# Designing a nanobody against a HicB family antitoxin

The surface this nanobody covers combines one face of a helix, a patch of β-strands and the adjoining loops. It belongs to the target, a HicB family antitoxin from Bdellovibrionota, or possibly one domain of that protein.

Target sequence: MKTLKEFVNKYSYNIEFDSDDNIYIARCAELPSLAAHGKTQEDALKKIKVAVLGALEWIKEEGDEIPEPFCLHKFSGEFRVRMPPEKHRKIAIEANLQGVSMNQFIVSKL

Starting nanobody: EVQLVESGGGVVQPGGSLRLSCVASRIGFRFGEIAWYRQTPGNQRDWLATIVGRTDTDYADSVKGRFTVSRDNAKNTVYLQMNSLRPEDTALYYCRDFSRNYWGQGTLVTVSS

This is the structural model for those sequences.
């Protein structure tokens, strides 16, 4: 159904200035191993989209699954966390001292 | 782990050719930007050429028409083909992987008669 360009245009991109080299570096959340640079934010965005398109073409040729854009993925807001018992105890104590639930305490630290 | 190793440098006469290689230590998605730079003593690294995706390339004016960048994803290698070399091309040549902001250790090219 959807073209590879449609995926590229729905992915999440981050662009940061690199003061050491006076360039902008762009990354893609759904394909975090990729990066590209530009002299402007717009140039960096154009370049990372070229990289992403190339990677998606490769993924398709290999028969692998194209990553779903995060913006289209349904997150329930719930998941199960395993941790060492001593960390569990620490969270319980801190939450109680602050008068909040362990859930509220954990979320506040994000 | 991604590490870059440049090779192919050497001594060549003016007008000659060399092909430099930049090899990543691990196979992965190699569609991010890989760029070639060069440096002479006492100067900053100068950008020369880049490849993004499969075949999207760009060149500095000083090397356009003489240098060609390419990549071979099967070998996890990016090449810099240098033709019509001049004495001012003498430098230490680096490749750069923007995904990890990694530089190679460099390979020396000397152009002299």
């Amino acid at each position: 159904m959807k073209t590879l360009k449609e995926f590229v245009n729905k992915y999440s991109y981050n662009i940061e200035f690199d003061s050491d080299d006076n360039i902008y570096i762009a990354r893609c959340a759904e394909l975090p191993s990729l990066a590209a640079h530009g002299k402007t934010q717009e140039d960096a965005l154009k370049k990372i989209k070229v990289a992403v398109l190339g990677a998606l073409e490769w993924i398709k040729e290999e028969g692998d699954e194209i990553p779903e854009p995060f913006c289209l993925h349904k997150f329930s807001g719930e998941f199960r966390v395993r941790m060492p018992p001593e960390k569990h105890r620490k969270i319980a104590i801190e939450a109680n001292l602050q008068g909040v639930s362990m859930n509220q305490f954990i979320v506040s630290k994000l | 782990e991604v590490q870059l190793v440049e090779s192919g440098g050497g001594v060549v006469q003016p007008g000659g050719s060399l092909r430099l290689s930049c090899v990543a230590s691990r196979i992965g998605f190699r569609f991010g930007e890989i760029a070639w730079y060069r440096q002479t003593p006492g100067n900053q690294r100068d950008w020369l050429a880049t490849i993004v995706g499969r075949t999207d390339t760009d060149y500095a004016d000083s090397v356009k028409g003489r240098f060609t960048v390419s990549r071979d994803n099967a070998k996890n290698t990016v090449y810099l083909q240098m033709n019509s070399l001049r004495p001012e091309d003498t430098a230490l040549y680096y490749c750069r992987d923007f995904s990890r902001n990694y530089w190679g250790q460099g390979t020396l090219v000397t152009v002299s008669s």

Residues are numbered sequentially along each chain, without an antibody numbering scheme. All structures and outcomes here are computed, and none has been checked by experiment. Each variant is built on and compared with the best design so far, which changes only where stated.

1. What does the charge reversal R54D do? The binder's Arg54, in CDR2, forms a salt bridge with Glu61 on the target helix. Result: predicted binding is essentially unchanged, and the replacement is not kept. Asp54 finds no lasting partner, but binder Asp56 gains a salt bridge with target Lys47, which may offset the loss.

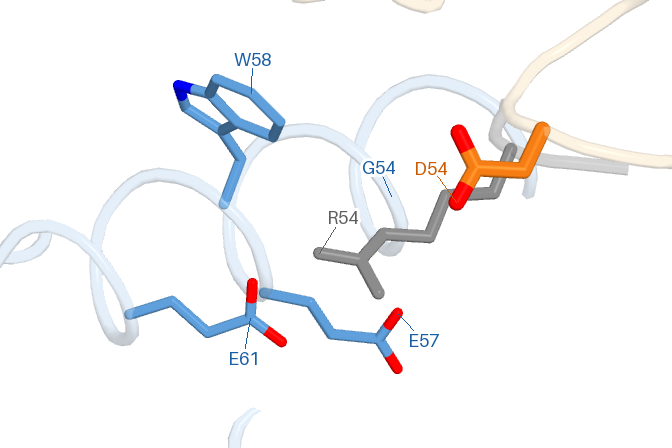
R54D near target Glu57 and Glu61, with the old side chain gray, the new one orange and target residues blue. In every panel, a dashed line is a polar contact in that particular model; the text counts only contacts that most of the models share.

2. How does F31R/V52E fare? On the target helix, the binder's Phe31 (CDR1) lies against Gly54, Ala55 and Trp58, and its Val52 (CDR2) against Lys47, Val50 and Ala51. Result: the pair is predicted to weaken binding greatly. No reliable binding arrangement emerges. Burying charges against a mostly nonpolar face is probably costly, though either replacement could be responsible.

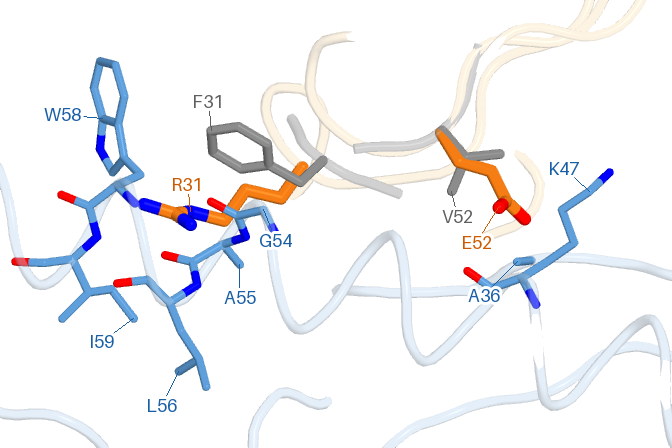
F31R/V52E overlaid on the earlier design's pose, near target Lys47, Ala55 and Trp58.

3. What happens with F98L/S99D in CDR3? The binder's Phe98 rests on target Ile23, Ala35 and His37, and both it and Ser99 make backbone hydrogen bonds to target Arg27. Result: predicted binding is sharply reduced. The nanobody's placement becomes uncertain. Leucine may cover the strands less well than a flat ring, or aspartate may disturb the loop.

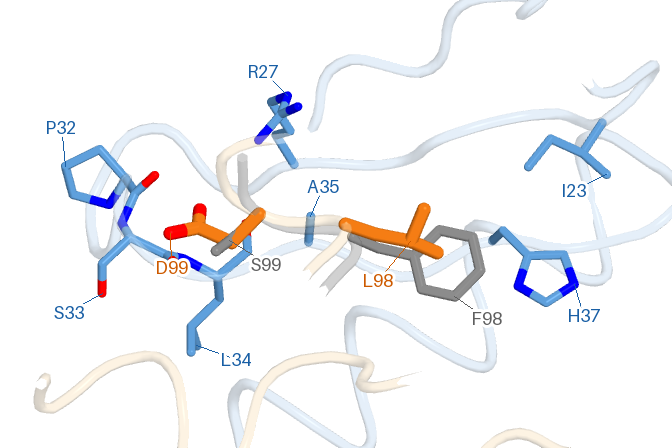
F98L/S99D with target Ile23, Arg27 and His37.

4. What is the effect of G53F? The binder's Gly53, in CDR2, only grazes target Val50 and Ala51. Result: the variant is strongly disfavored by the calculation. The complex cannot be modelled with confidence. Glycine has no side chain and permits unusual backbone angles, so a ring here could crowd the helix or strain the loop.

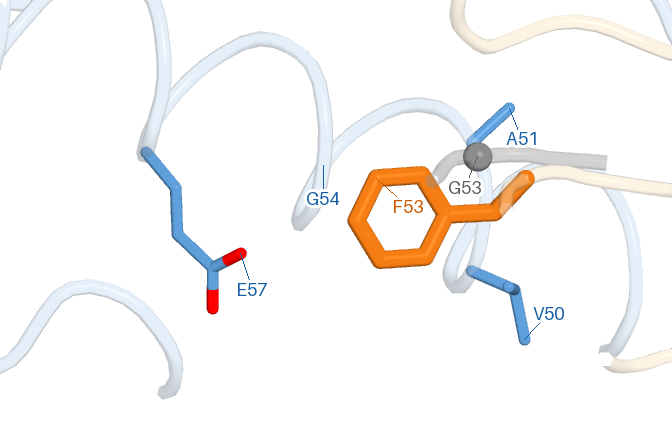
G53F beside target Val50, Ala51 and Gly54.

5. How does leucine behave at the same position, in G53L? It replaces the same binder glycine, which skims target Val50 and Ala51. Result: the predicted effect is strongly negative. Again there is no dependable placement, suggesting that the difficulty extends beyond aromatic rings to other bulky side chains.

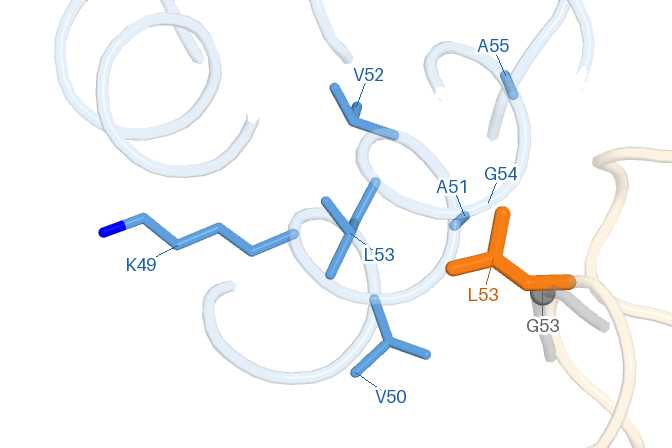
G53L overlaid on the earlier design's pose, near target Val50 and Ala51.

6. What comes of shortening an acid with E33D? The binder's Glu33, in CDR1, pairs backbone to backbone with target Ala35, lies against Ala36 and His37, and hydrogen-bonds to the backbone and side chain of His37. Result: the replacement is predicted to strengthen binding, and this becomes the best design so far. Asp33 keeps all these interactions. Binder Thr50 now meets target His37 and binder Asp56 forms a salt bridge with target Lys47, while binder Phe98 loses touch with target Ala35. The shorter side chain may let the surfaces settle together more snugly.

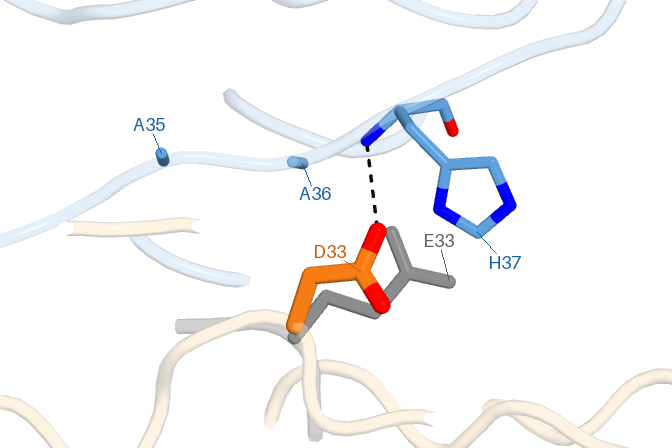
E33D with target Ala35, Ala36 and His37.

7. What does R26W change? The binder's Arg26, in CDR1, brushes Ser33 in a target loop. Result: predicted binding is about the same, and the replacement is not carried forward. Trp26 makes no persistent contact with the target, so this position probably contributes little.

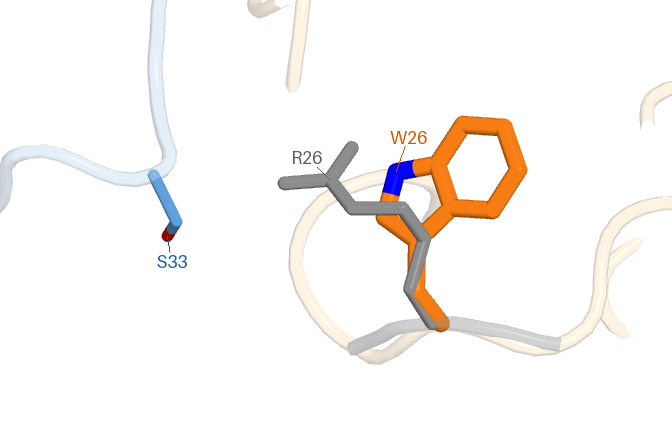
R26W near target Ser33.

8. How does the nonpolar pair F31M/V52L fare? The binder's Phe31 covers target Gly54, Ala55 and Trp58, while its Val52 sits against target Lys47, Val50 and Ala51. Result: predicted binding is greatly reduced. Met31 retains the contacts of phenylalanine, but Leu52 reaches only Lys47. Binder Asp56 loses its salt bridge with that lysine, and binder Asn73 comes against target Trp58. Shape seems to matter as well as hydrophobicity, although neither replacement is tested alone.

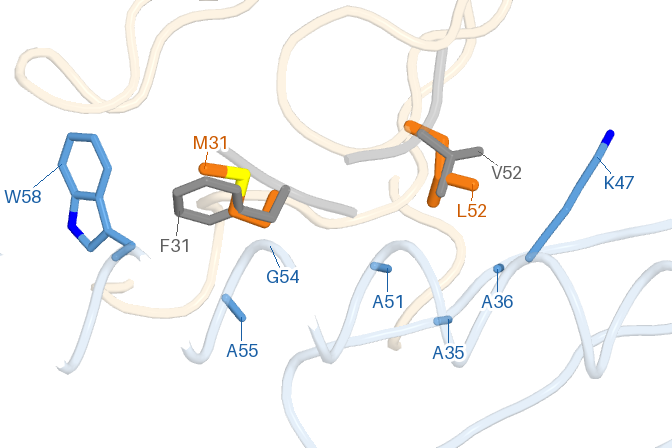
F31M/V52L with target Lys47, Ala51, Ala55 and Trp58.

9. What follows from D33Y? The binder's Asp33 lies along target Ala35 to His37, hydrogen-bonding at both ends of that stretch. Result: the replacement is predicted to weaken binding severely. No trustworthy complex is obtained. Tyrosine is probably too large for the site, and it lacks the carboxylate that aspartate and glutamate both offer His37.

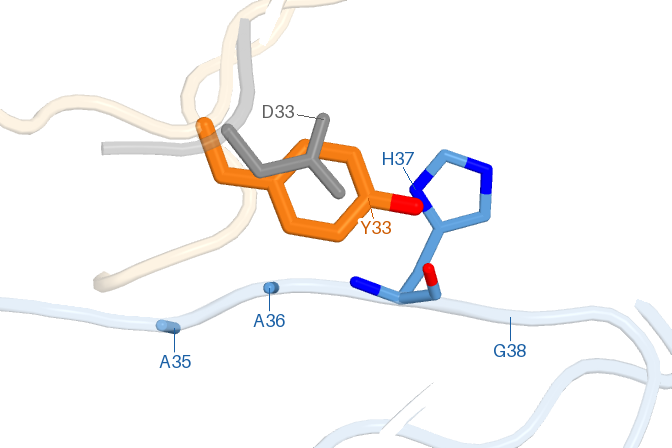
D33Y overlaid on the earlier design's pose, near target Ala35, Ala36 and His37.

10. What does S99G/R100T do to CDR3? The binder's Ser99 makes a backbone hydrogen bond to target Arg27, and its Arg100 has no stable partner on the target. Result: predicted binding is improved, and the pair joins E33D in the best design so far. Gly99 keeps the hydrogen bond and Thr100 also stays free of the target, so the contacts do not explain the gain. Added flexibility or less positive charge near Arg27 might help, but neither replacement can be credited alone.

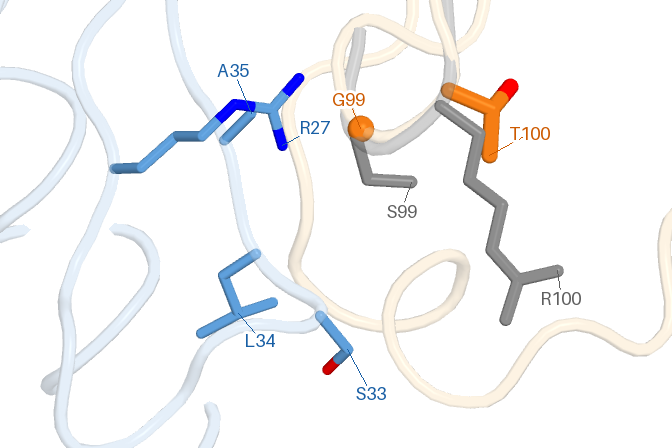
S99G/R100T near target Arg27, Ser33 and Leu34.

11. What about methionine, in G53M? The binder's Gly53 has only glancing contact with target Val50 and Ala51. Result: the variant is disfavored by the calculation. Met53 settles against target Val50 and Gly54. Binder Asp56 and Asp58 make new contacts with target Lys47, and binder Ile27 with target Trp58. However, binder Arg54 loses its salt bridges to target Glu57 and Glu61, and Asp56 leaves Val50. Flexible methionine seems to fit better than phenylalanine or leucine, but only by shifting its neighbors.

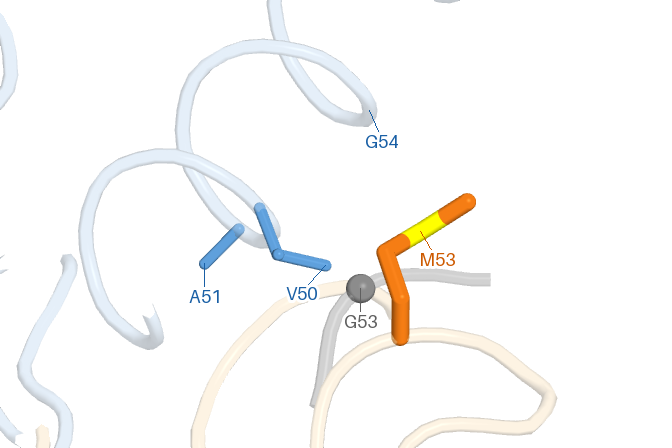
G53M with target Val50, Ala51 and Gly54.

12. How does D33K/G53I fare? The binder's Asp33 hydrogen-bonds to target Ala35 and His37, and its Gly53 lightly touches target Val50 and Ala51. Result: the predicted effect is large and negative. The nanobody has no well-defined position. Losing the acid and adding bulk at position 53 each echo earlier setbacks, so both may contribute.

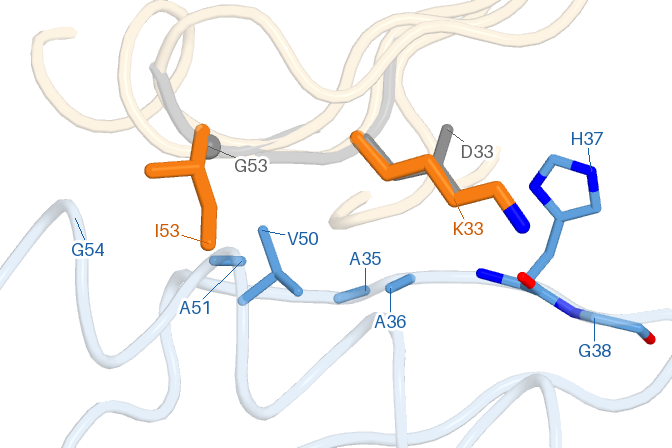
D33K/G53I overlaid on the earlier design's pose, near target His37, Val50 and Ala51.

13. What is the effect of I27V/D33R in CDR1? The binder's Ile27 grazes target Ser33, while its Asp33 sits against target Ala35, Ala36 and His37. Result: the pair is heavily disfavored by the calculation. Its binding geometry is unresolved. A long, positive arginine in place of a short acid is the likelier cause, though the valine cannot be excluded.

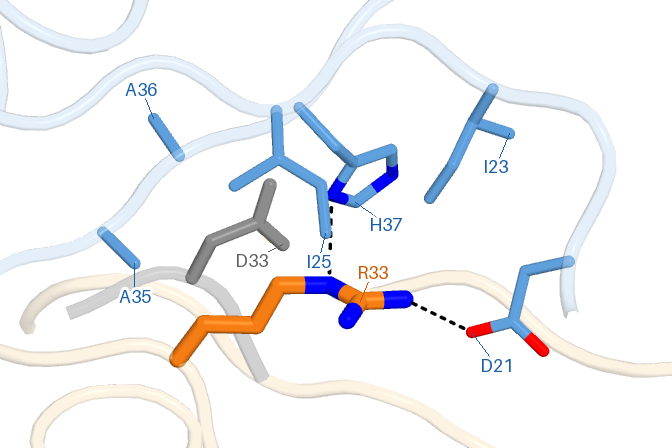
D33R with target Ile23, Ala35 and His37.

14. What does T50I do? The binder's Thr50, in CDR2, rests against target His37. Result: predicted binding is markedly reduced. Ile50 makes only faint contact with target His37 and Lys47. Isoleucine is branched like threonine but larger and without a hydroxyl, so it may fit poorly beside the polar histidine.

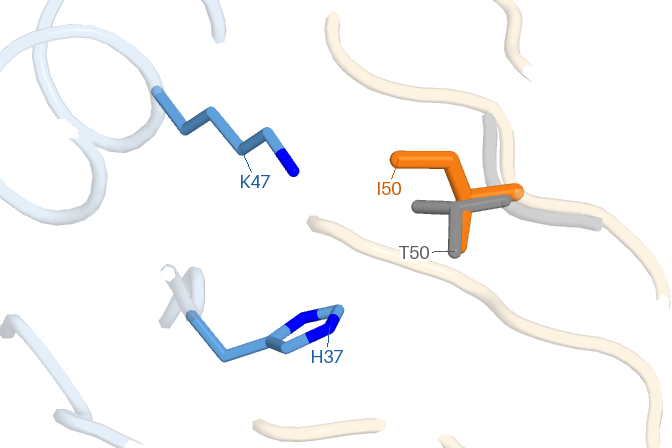
T50I with target His37 and Lys47.

15. What happens with D56G? The binder's Asp56, in CDR2, forms a salt bridge with target Lys47 and leans on target Val50. Result: the replacement is predicted to weaken binding. Gly56 merely brushes Val50. Binder Asp58 takes over the salt bridge to Lys47, but apparently does not make up for the missing side chain.

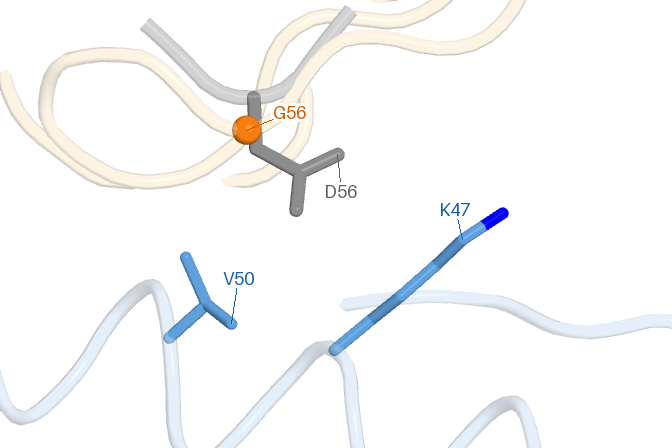
D56G with target Lys47 and Val50.

16. How does G32W/F98R fare? The binder's Gly32, in CDR1, skims target Leu34, Ala35 and Ala51. Its Phe98 lies on target Ile23 and His37, with a backbone hydrogen bond to target Arg27. Result: predicted binding is drastically reduced. No convincing arrangement is found. Tryptophan may not fit between the target's loop and helix, and arginine may suit Ile23 poorly; their effects cannot be separated.

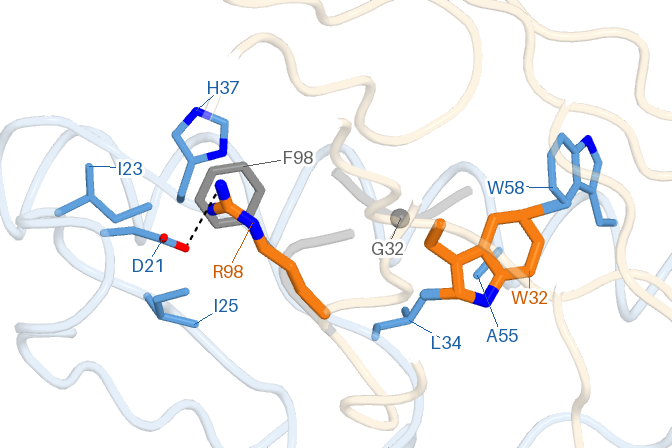
G32W/F98R with target Ile23, Leu34 and His37.

17. What comes of D33E/F98N? The binder's Asp33 hydrogen-bonds to target Ala35 and His37, and its Phe98 covers target Ile23 and His37. Result: the predicted effect is strongly negative. The modelled placement is unreliable. The starting design binds in a defined way with Glu33 in the calculation, so suspicion falls mainly on exchanging the ring for a small polar amide.

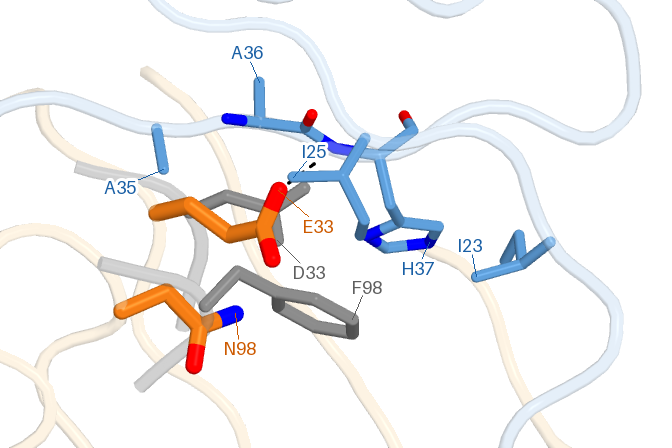
D33E/F98N with target Ile23, Ala35 and His37.

18. What does G28A/R96L change? The binder's Gly28 (CDR1) lightly touches target Ser33 and Leu34, and its Arg96 (CDR3) forms salt bridges with target Asp18 and Asp21. Result: the pair is disfavored by the calculation. Ala28 nestles against Ser33, but Leu96 has no consistent target contact. The lost charge pairing is the likely cost, though it is not tested alone.

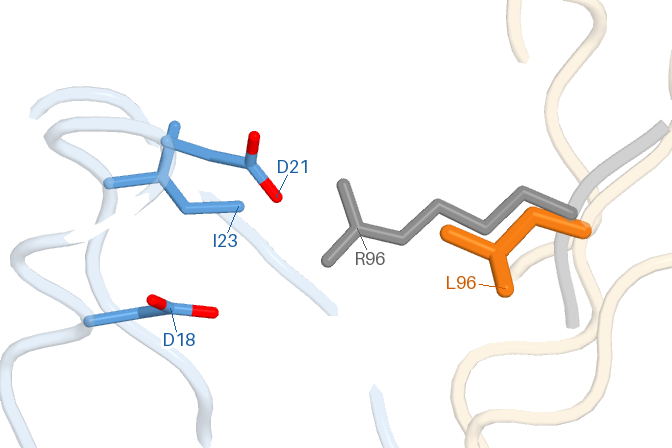
R96L near target Asp18, Asp21 and Ile23.

The best design overall is variant 10, carrying E33D/S99G/R100T. Its predicted binding is much better than that of the starting nanobody, and its interface is modelled with moderate confidence.

Final nanobody: EVQLVESGGGVVQPGGSLRLSCVASRIGFRFGDIAWYRQTPGNQRDWLATIVGRTDTDYADSVKGRFTVSRDNAKNTVYLQMNSLRPEDTALYYCRDFGTNYWGQGTLVTVSS

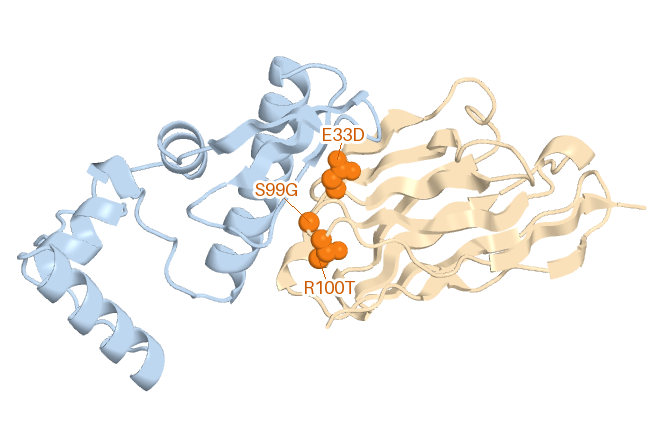
The final complex, with the target pale blue, the binder pale orange and side chains that differ from the start as orange spheres.

What does this target want from a binder? Along target Ala35 to His37, the predictions favor backbone pairing and a short acid at binder position 33, with threonine nearby at 50. They also favor keeping the binder's nonpolar residues: Phe31 against target Gly54, Ala55 and Trp58, Val52 against target Val50 and Ala51, and Phe98 against target Ile23 and His37. Evidence for those three comes only from paired replacements.

Around this core, the predictions favor complementary charges, with binder Asp56 facing target Lys47 and binder Arg96 facing target Asp18 and Asp21. In CDR3, Gly99 and Thr100 are favored together, preserving the backbone hydrogen bond to target Arg27. Binder Arg54 pairs with target Glu57 and Glu61, and binder Arg26 hydrogen-bonds to the backbone of target Ser33, but each tolerates the one replacement tried.

The predictions argue against bulk at binder position 53, isoleucine at 50 and tyrosine at 33. Less directly, they also argue against positive side chains at 33, charges on the nonpolar helix face and loss of the ring at 98.